The target is a protein of the SRPBCC family from Chloroflexota. The site considered here lies mostly along its beta strands, where hydrophobic and polar side chains sit side by side, and extends onto nearby loops and a short stretch of helix.

Target sequence: MLRDIAATRLIEVFCRQEDALAVIWEIQNIEKTEVKADAVQVNKQTEHTGTYKVRGHFAGIPWHNEFAYVLHEQGFHSTEAHPPASGARIQGGFVAVATGEQSCTILHYEQYVLPQWAVPLKPLIVWYLQWSMQKELHDLRAIILERAAKDMTQSKVSAQTSTLVPKSGPPG

The starting design, a 65-residue minibinder: MSDDDRDADELLERMAERYENDRPIMRSRDPRVRKAALIYVRLFGDPGGGNPPPDYEYLQRLLRR

Computed backbone of the complex, before any changes:
Amino acid sequence: MLRDIAATRLIEVFCRQEDALAVIWEIQNIEKTEVKADAVQVNKQTEHTGTYKVRGHFAGIPWHNEFAYVLHEQGFHSTEAHPPASGARIQGGFVAVATGEQSCTILHYEQYVLPQWAVPLKPLIVWYLQWSMQKELHDLRAIILERAAKDMTQSKVSAQTSTLVPKSGPPG
Amino acid sequence: MSDDDRDADELLERMAERYENDRPIMRSRDPRVRKAALIYVRLFGDPGGGNPPPDYEYLQRLLRR
Repeated sequence: MLRDIAATRLIEVFCRQEDALAVIWEIQNIEKTEVKADAVQVNKQTEHTGTYKVRGHFAGIPWHNEFAYVLHEQGFHSTEAHPPASGARIQGGFVAVATGEQSCTILHYEQYVLPQWAVPLKPLIVWYLQWSMQKELHDLRAIILERAAKDMTQSKVSAQTSTLVPKSGPPG
Repeated sequence: MSDDDRDADELLERMAERYENDRPIMRSRDPRVRKAALIYVRLFGDPGGGNPPPDYEYLQRLLRR
């Protein structure tokens, strides 16, 4: 059995790519979207790089780790900040691709190298990852759309404040 | 069909062969799905290709191809 797991999920969001990216680039939002994370602490190092520490639960099992992230034009990529000598065992990220003027596809990916003892549980682990990743994408979409709706409402309120005129009744 | 399109199709098929659970995405004919999948595969290509240390300039070059 291969110890490697690669899992991907995607979701369509009816928004501009830049609206999706604004949320994705805010690494702190992982605390709100990552099912396996209870708390996230971000340490920004440069404009496009940094680390974040995570404490959480994987299928009820407590875990913690630190990841190094790199922002890029279409999302971010992260990997273990302190990998074992054998190399990084956990990697992931998000990619947002414009599919229309108000349409964007977001791909979330996670790659794991399982310890040998977990290999017989691989089908269950894959199922859990796929389920959690889909929920994370649904939560991410909700945050993106909520922020976009708030921005639109703020624009309408500002415009209405500057042009406040009571509406007349229907014309006759 | 360009050489870049053929290389991308080879990467997608290699991922689909290695990771059974990703086959629907890697073999999708939906252009929206394929566009996203190609970006992912270019980042992660062949597993033996290694995951280089995070490097903003490298990732930007990879994504602009």

Every structure here, like every gain, loss or tie in binding, is a computational estimate rather than a measurement. Each trial edits the best design so far, called the baseline, and is compared with it. At the outset, the binder cannot be placed on the target with confidence.

In trial 1, R18P in the binder's first helix and P54L in a loop seem to diminish predicted affinity. Neither version has a reliable pose, so contacts cannot explain the result. Proline tends to disrupt helices, which is one possible cost. The baseline stays.

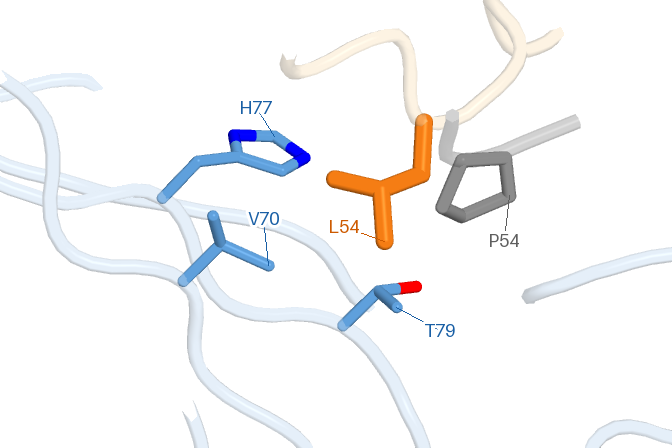
P54L near target V70, H77 and T79, with the old binder laid onto the new pose, the old side chain in gray, the new one in orange and target residues in blue. Here and below, any dashes link polar atoms that lie close in one sampled model; some don't hold up in repeat predictions, and the text doesn't count them.

Trial 2 combines the loop edits Y19V and P54Q with D22E in helix 2 and A36Y in helix 3. For this binder, the set is predicted to hinder binding. Its placement remains uncertain, and none of the four edits can be judged separately.

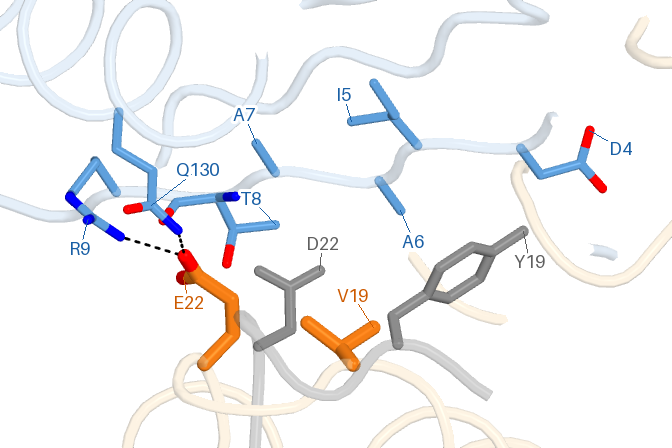
D22E and Y19V beside target residues D4 through R9 and Q130.

Trial 3 brings I25M in helix 2, V33I in helix 3, D55W in a loop and Q60R in helix 4. Against the target, they make for a worse predicted binder. There is still no dependable interface to interpret, and the starting design remains the baseline.

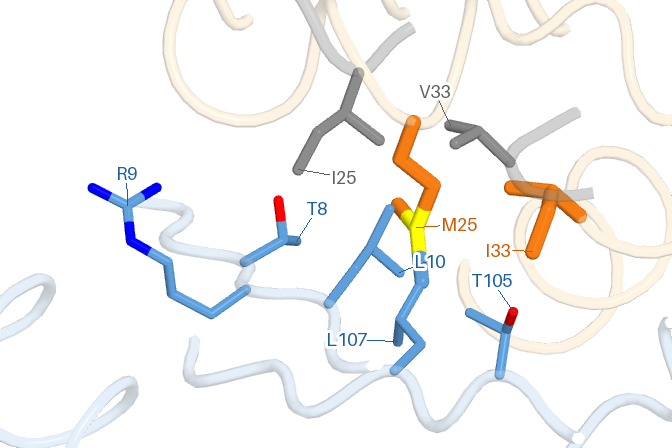
I25M and V33I with target T8, R9, L10, T105 and L107.

If the binder undergoes D22E alone, as in trial 4, its complex with the target is expected to form far more readily. The binder now has a well-defined pose. From helix 2, E22 lies against target A6, A7 and T8, and hydrogen-bonds to both the backbone and side chain of T8. Glutamate has the same charge as aspartate and one more methylene, so reach is the likely explanation. The same edit was present in trial 2, where its companions apparently outweighed it. D22E is kept.

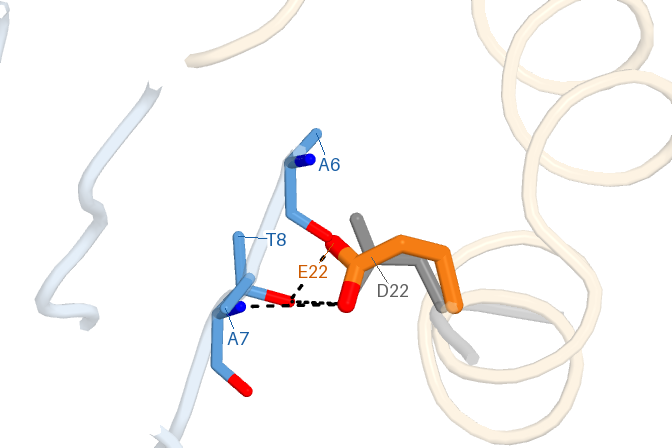
D22E alongside target A6, A7 and T8.

In trial 5, N21L in helix 2 and L43K in helix 3 are expected to lower affinity sharply. Binder N21 had hydrogen-bonded to the backbone of target A6 and rested against V126, while binder L43 only grazed target H72. With the edits, the pose becomes uncertain again. Leucine's side chain cannot supply that hydrogen bond, although the new lysine may also contribute. Both are dropped.

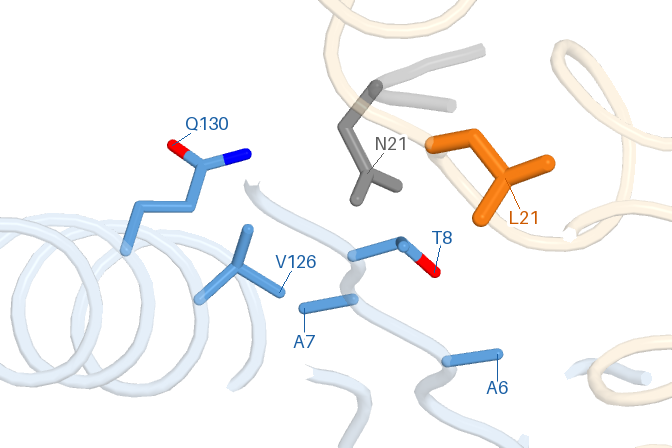
N21L among target A6, A7, T8, V126 and Q130.

Trial 6, the loop edit N51G, has essentially no effect on modelled binding. The asparagine had no persistent contact, and the glycine merely brushes target T79, R89 and Q91. This side chain appears dispensable here, and the baseline is unchanged.

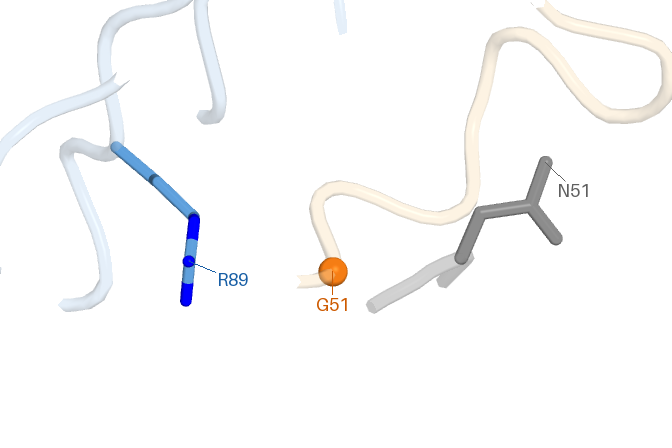
N51G near target R89.

Trial 7 makes L59I and L63V in helix 4, which seem to enhance predicted affinity. Binder residue 59 keeps its contact with target V70 and adds H72, while residue 63 keeps target H72 and adds Q74. Binder Q60 and R64 also settle against target E73, and binder P52 meets target H77, though binder I39 leaves target V97. The beta-branched side chains may seat the helix more snugly along this target loop. Both edits join the baseline.

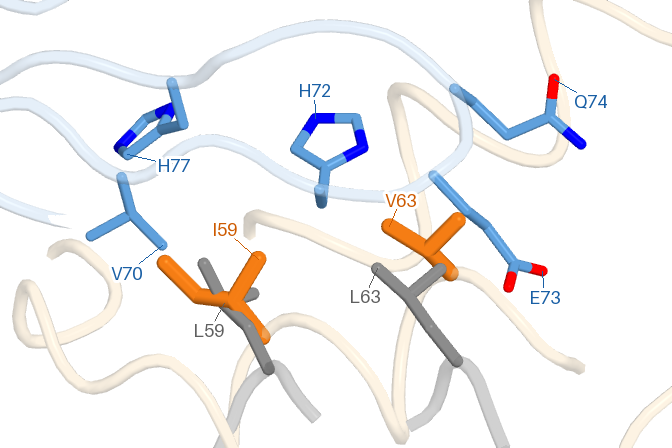
L59I and L63V with target V70, H72, E73, Q74 and H77.

For this binder, trial 8's pairing of F44W in helix 3 and D55E in a loop is computed to be roughly binding-neutral. Binder F44 touched target H77, Q91, Y109 and Q111. Tryptophan retains only Q111 but forms a hydrogen bond with it, perhaps an even trade. Binder residue 55 skims target V70 either way. Neither edit is adopted.

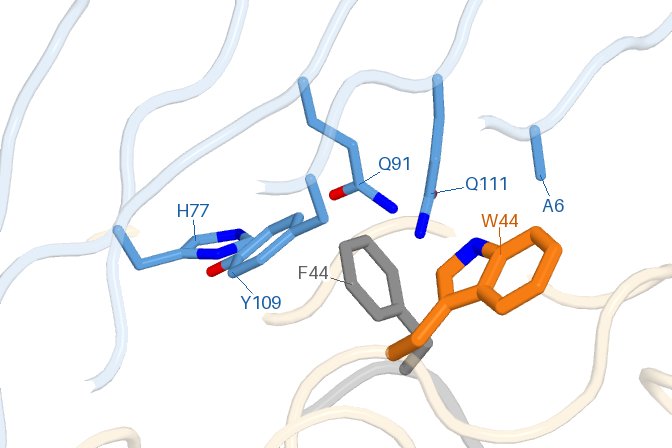
F44W among target A6, H77, Q91, Y109 and Q111.

In trial 9, A36L in helix 3 and N51W in a loop make for a much worse predicted binder. Alanine rested on target L107, and leucine also reaches V95, V97 and T105. Tryptophan loses the hydrogen bond to target T79 and the contact with Q91 that asparagine makes in this baseline. Binder K35, I39 and P52 lose contacts too. Leucine may be wedging helix 3 away from the sheet despite touching more of it, but the edits cannot be separated, and both are discarded.

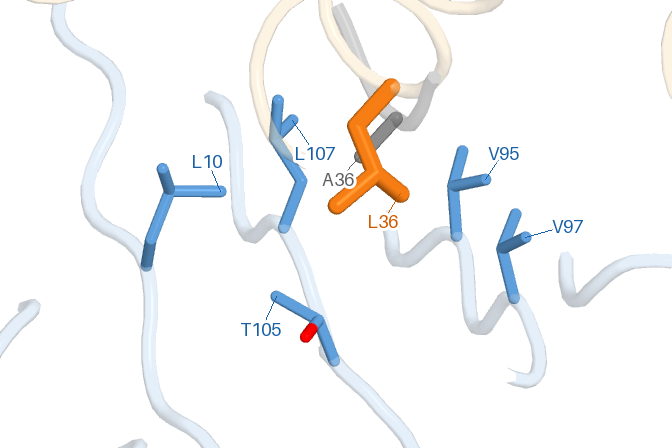
A36L facing target L10, V95, V97, T105 and L107.

With trial 10's K35L in helix 3 and G48D in a loop, the complex is expected to form far less readily. Binder K35 had lain against target V97 and hydrogen-bonded to the backbone of A98, and binder G48 sat at the fringe of target D4. The edited binder has no trustworthy pose. Repulsion between the new aspartate and target D4 is plausible, as is a cost from replacing the lysine. The baseline holds.

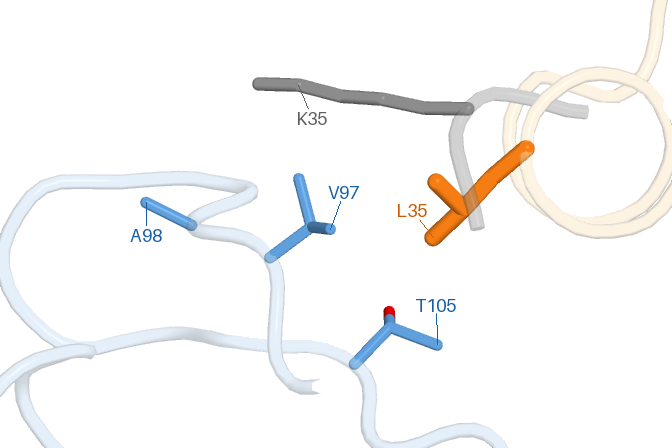
K35L near target V97, A98 and T105.

In trial 11, Y19I, in the loop after helix 1, and A37V in helix 3 are expected to lower affinity greatly. The tyrosine covered target D4, I5 and A6 and hydrogen-bonded to D4, whereas isoleucine reaches only A6. Binder R18, I25 and K35 also lose contacts. Since residue 37 hardly meets target L107 in either form, the missing tyrosine is the likelier cause. Neither edit is kept.

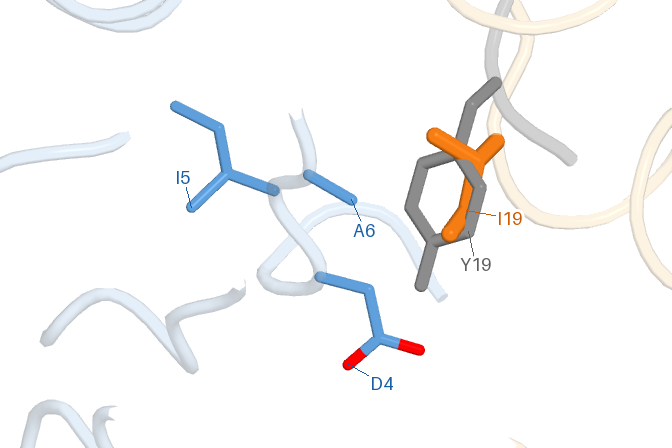
Y19I beside target D4, I5 and A6.

Trial 12 combines Y19I with R32Q, I39V and F44R in helix 3, which greatly weakens modelled binding. Isoleucine again touches only target A6. Glutamine stays on target T99 but lacks the charge for arginine's salt bridge with target E12, and the shorter valine keeps target V95 while losing Q74. Binder R44 gains a backbone hydrogen bond to target Q91 but gives up H77 and Y109, and binder Y40 loses its bond to target Q111. Any of these losses could matter, and the set is rejected.

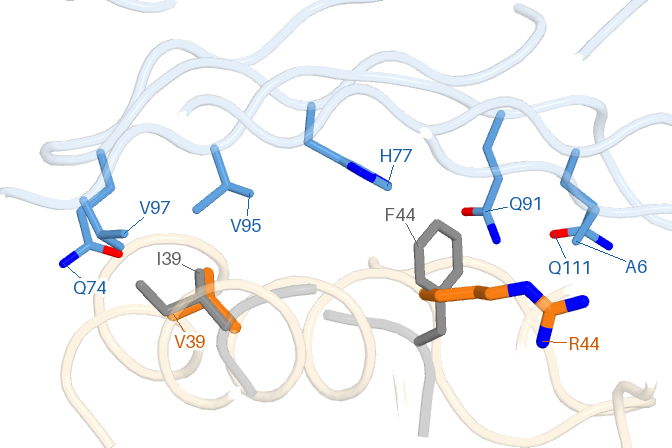
F44R and I39V with target residues including Q74, H77, Q91, V95 and Q111.

In trial 13, I25V in helix 2, P52A in a loop, and Q60R and V63A in helix 4 seem to diminish predicted affinity steeply. Binder V25 keeps target L10 but loses T8, A52 lets go of target H77, and A63 retains only a faint touch on target Q74. Binder R60 still lies against target E73, without glutamine's hydrogen bonds to its backbone and side chain. Thinner packing and lost polar bonds probably add up, and the baseline stands.

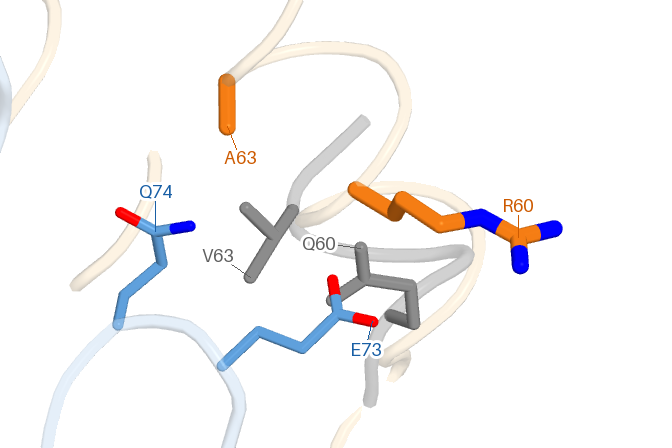
Q60R and V63A near target E73 and Q74, with the old binder laid onto the new pose.

For this binder, trial 14's E22S in helix 2 and V63T in helix 4 are predicted to hinder binding. Serine still hydrogen-bonds to the side chain of target T8, but its backbone partner shifts to A6, and the packing against A6 and A7 disappears. Threonine, a polar near-match for valine in shape, loses target H72 and only grazes E73 and Q74. Both edits remove nonpolar contact, which may be the cost, and neither is carried forward.

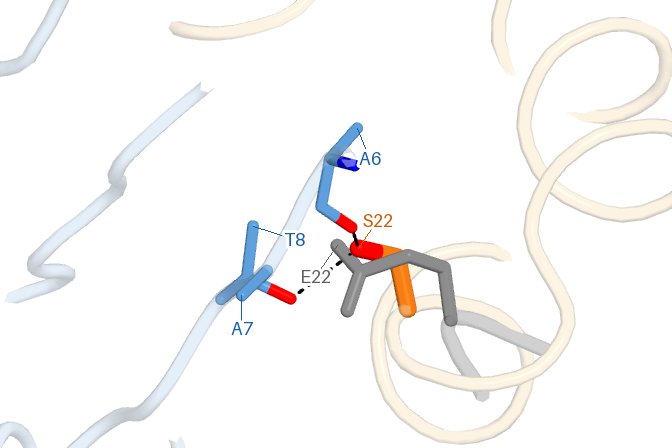
E22S alongside target A6, A7 and T8.

Trial 15 joins the loop edit Y19F to K35R, L43V and F44A in helix 3, making for a better predicted binder. Phenylalanine covers target D4, I5 and A6 without tyrosine's hydrogen bond. Set beside the isoleucine trials, this suggests that the ring matters more than the hydroxyl. Binder residue 43 moves from target Y109 to H77, A44 trades side-chain packing for a backbone hydrogen bond to target Q91, and R35 only brushes target V97 and A98. With so much contact given up, the source of the gain is unclear. All four edits enter the baseline.

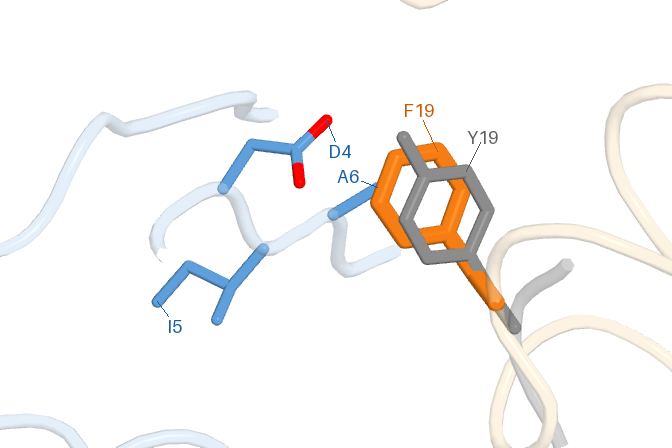
Y19F beside target D4, I5 and A6.

If the binder undergoes the loop edits S2T and P53Q, as in trial 16, its complex is expected to form less readily. Neither position holds a lasting target contact before or after. Elsewhere the contacts rearrange: binder Y56 leaves target H48 and V70, and I59 leaves target H72, while binder P54, L62 and V63 find new partners. The proline may help position helix 4 by stiffening the loop before it. The edits are dropped.

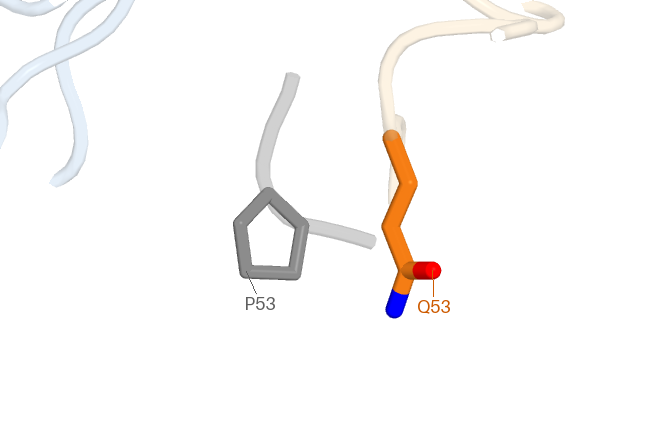
P53Q with the old binder laid onto the new pose and no target residue close enough to draw.

In trial 17, R18Y in helix 1, E22D and I25E in helix 2, and V43I in helix 3 are expected to lower affinity sharply. Tyrosine exchanges a salt bridge with target D4 for contact with M1, and aspartate scarcely reaches target T8. Binder E25 bonds to target T8 and I43 adds target H72, but binder N21 loses its contacts and R32 its salt bridge. Given trial 4, shortening residue 22 is a strong suspect, though it is not isolated here. The baseline stays.

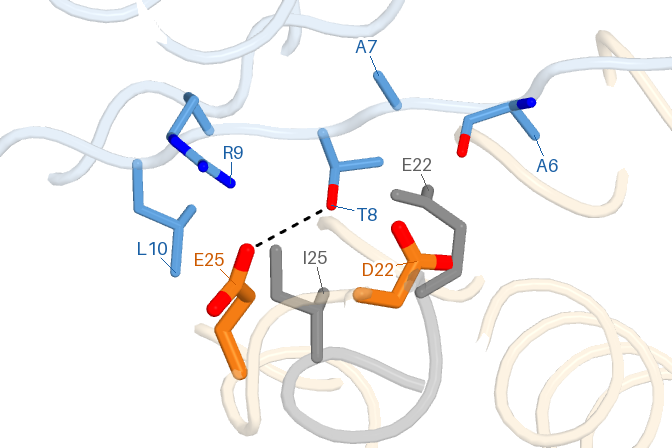
E22D and I25E along target residues A6 through L10.

Trial 18 combines R14A and M15Y in helix 1 with the loop edits G50P and N51G, and improves modelled binding. Tyrosine hydrogen-bonds to target Q111, which methionine only grazed. Binder residue 14 stays clear of the target, and P50 and G51 touch it lightly around Q91. Binder R18 and the backbone of G48 gain contacts with target D4, and binder P52 returns to target H77. The new tyrosine bond and a reshaped loop could both contribute, although N51G alone was neutral earlier. All four are kept.

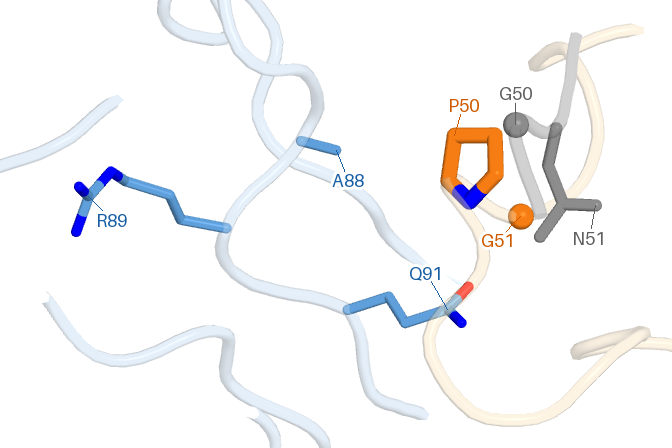
G50P and N51G near target A88, R89 and Q91.

In trial 19, N21D in helix 2, A44V in helix 3, P52Q in a loop and Y56R in helix 4 seem to diminish predicted affinity. Aspartate lacks asparagine's hydrogen-bond donor and loses the bond to the backbone of target A6, while glutamine gives up proline's contact with target H77. Valine gains packing against target Y109 and Q111, and arginine keeps target H48 and V70 while bonding to the backbone of L71. Those additions apparently fail to offset the losses, which extend to target D4 and V97, so the set is discarded.

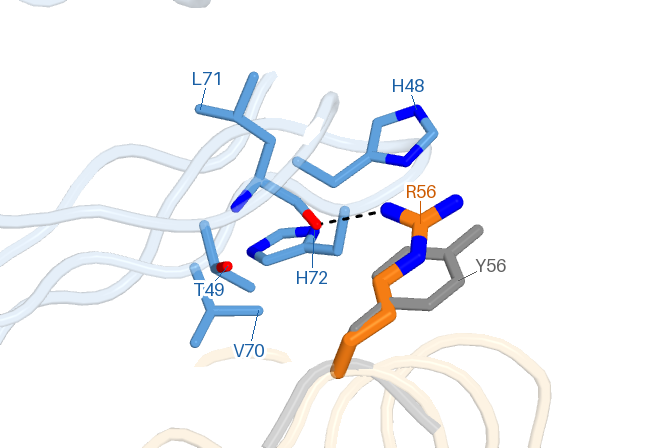
Y56R among target H48, T49, V70, L71 and H72.

The best design overall is the one from trial 18, carrying R14A, M15Y, Y19F, D22E, K35R, L43V, F44A, G50P, N51G, L59I and L63V. It has a confidently modelled interface and is predicted to bind far better than the start.

Final sequence: MSDDDRDADELLEAYAERFENERPIMRSRDPRVRRAALIYVRVAGDPGGPGPPPDYEYIQRLVRR

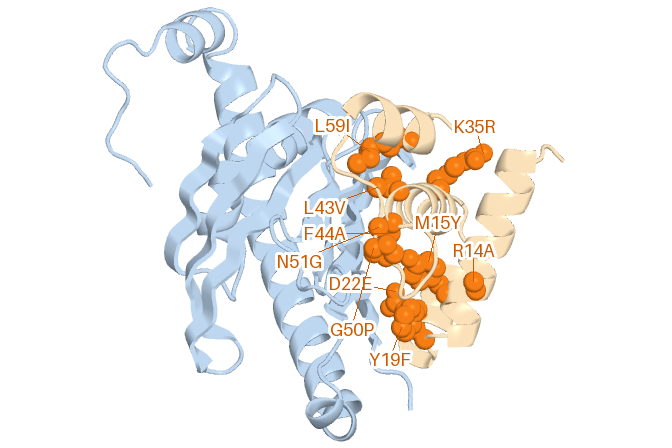
The whole final complex, with the target in pale blue, the binder in pale orange and side chains that differ from the start as orange spheres.

The predictions favor, above all, a binder that grips the target strand from D4 to L10. Glutamate at binder position 22, long enough to bond to both backbone and side chain of target T8, is the only gain shown by a single edit. Combined edits suggest surrounding it with an aromatic ring at 19, asparagine at 21 and isoleucine at 25. Arginines at binder positions 18 and 32 pair with target D4 and E12, and tyrosines at 15 and 40 bond to target Q111.

Across the rest of the site, the favored binder has a small alanine at 36, branched hydrophobic residues at 39, 43, 59 and 63, prolines at 52 and 53, and glutamine at 60 to bond with target E73. The predictions argue against shortening residue 22 and, more tentatively, against losing the ring at 19 or the amide at 21, adding bulk at 36, placing a negative charge near target D4, or making residue 63 polar or smaller than valine.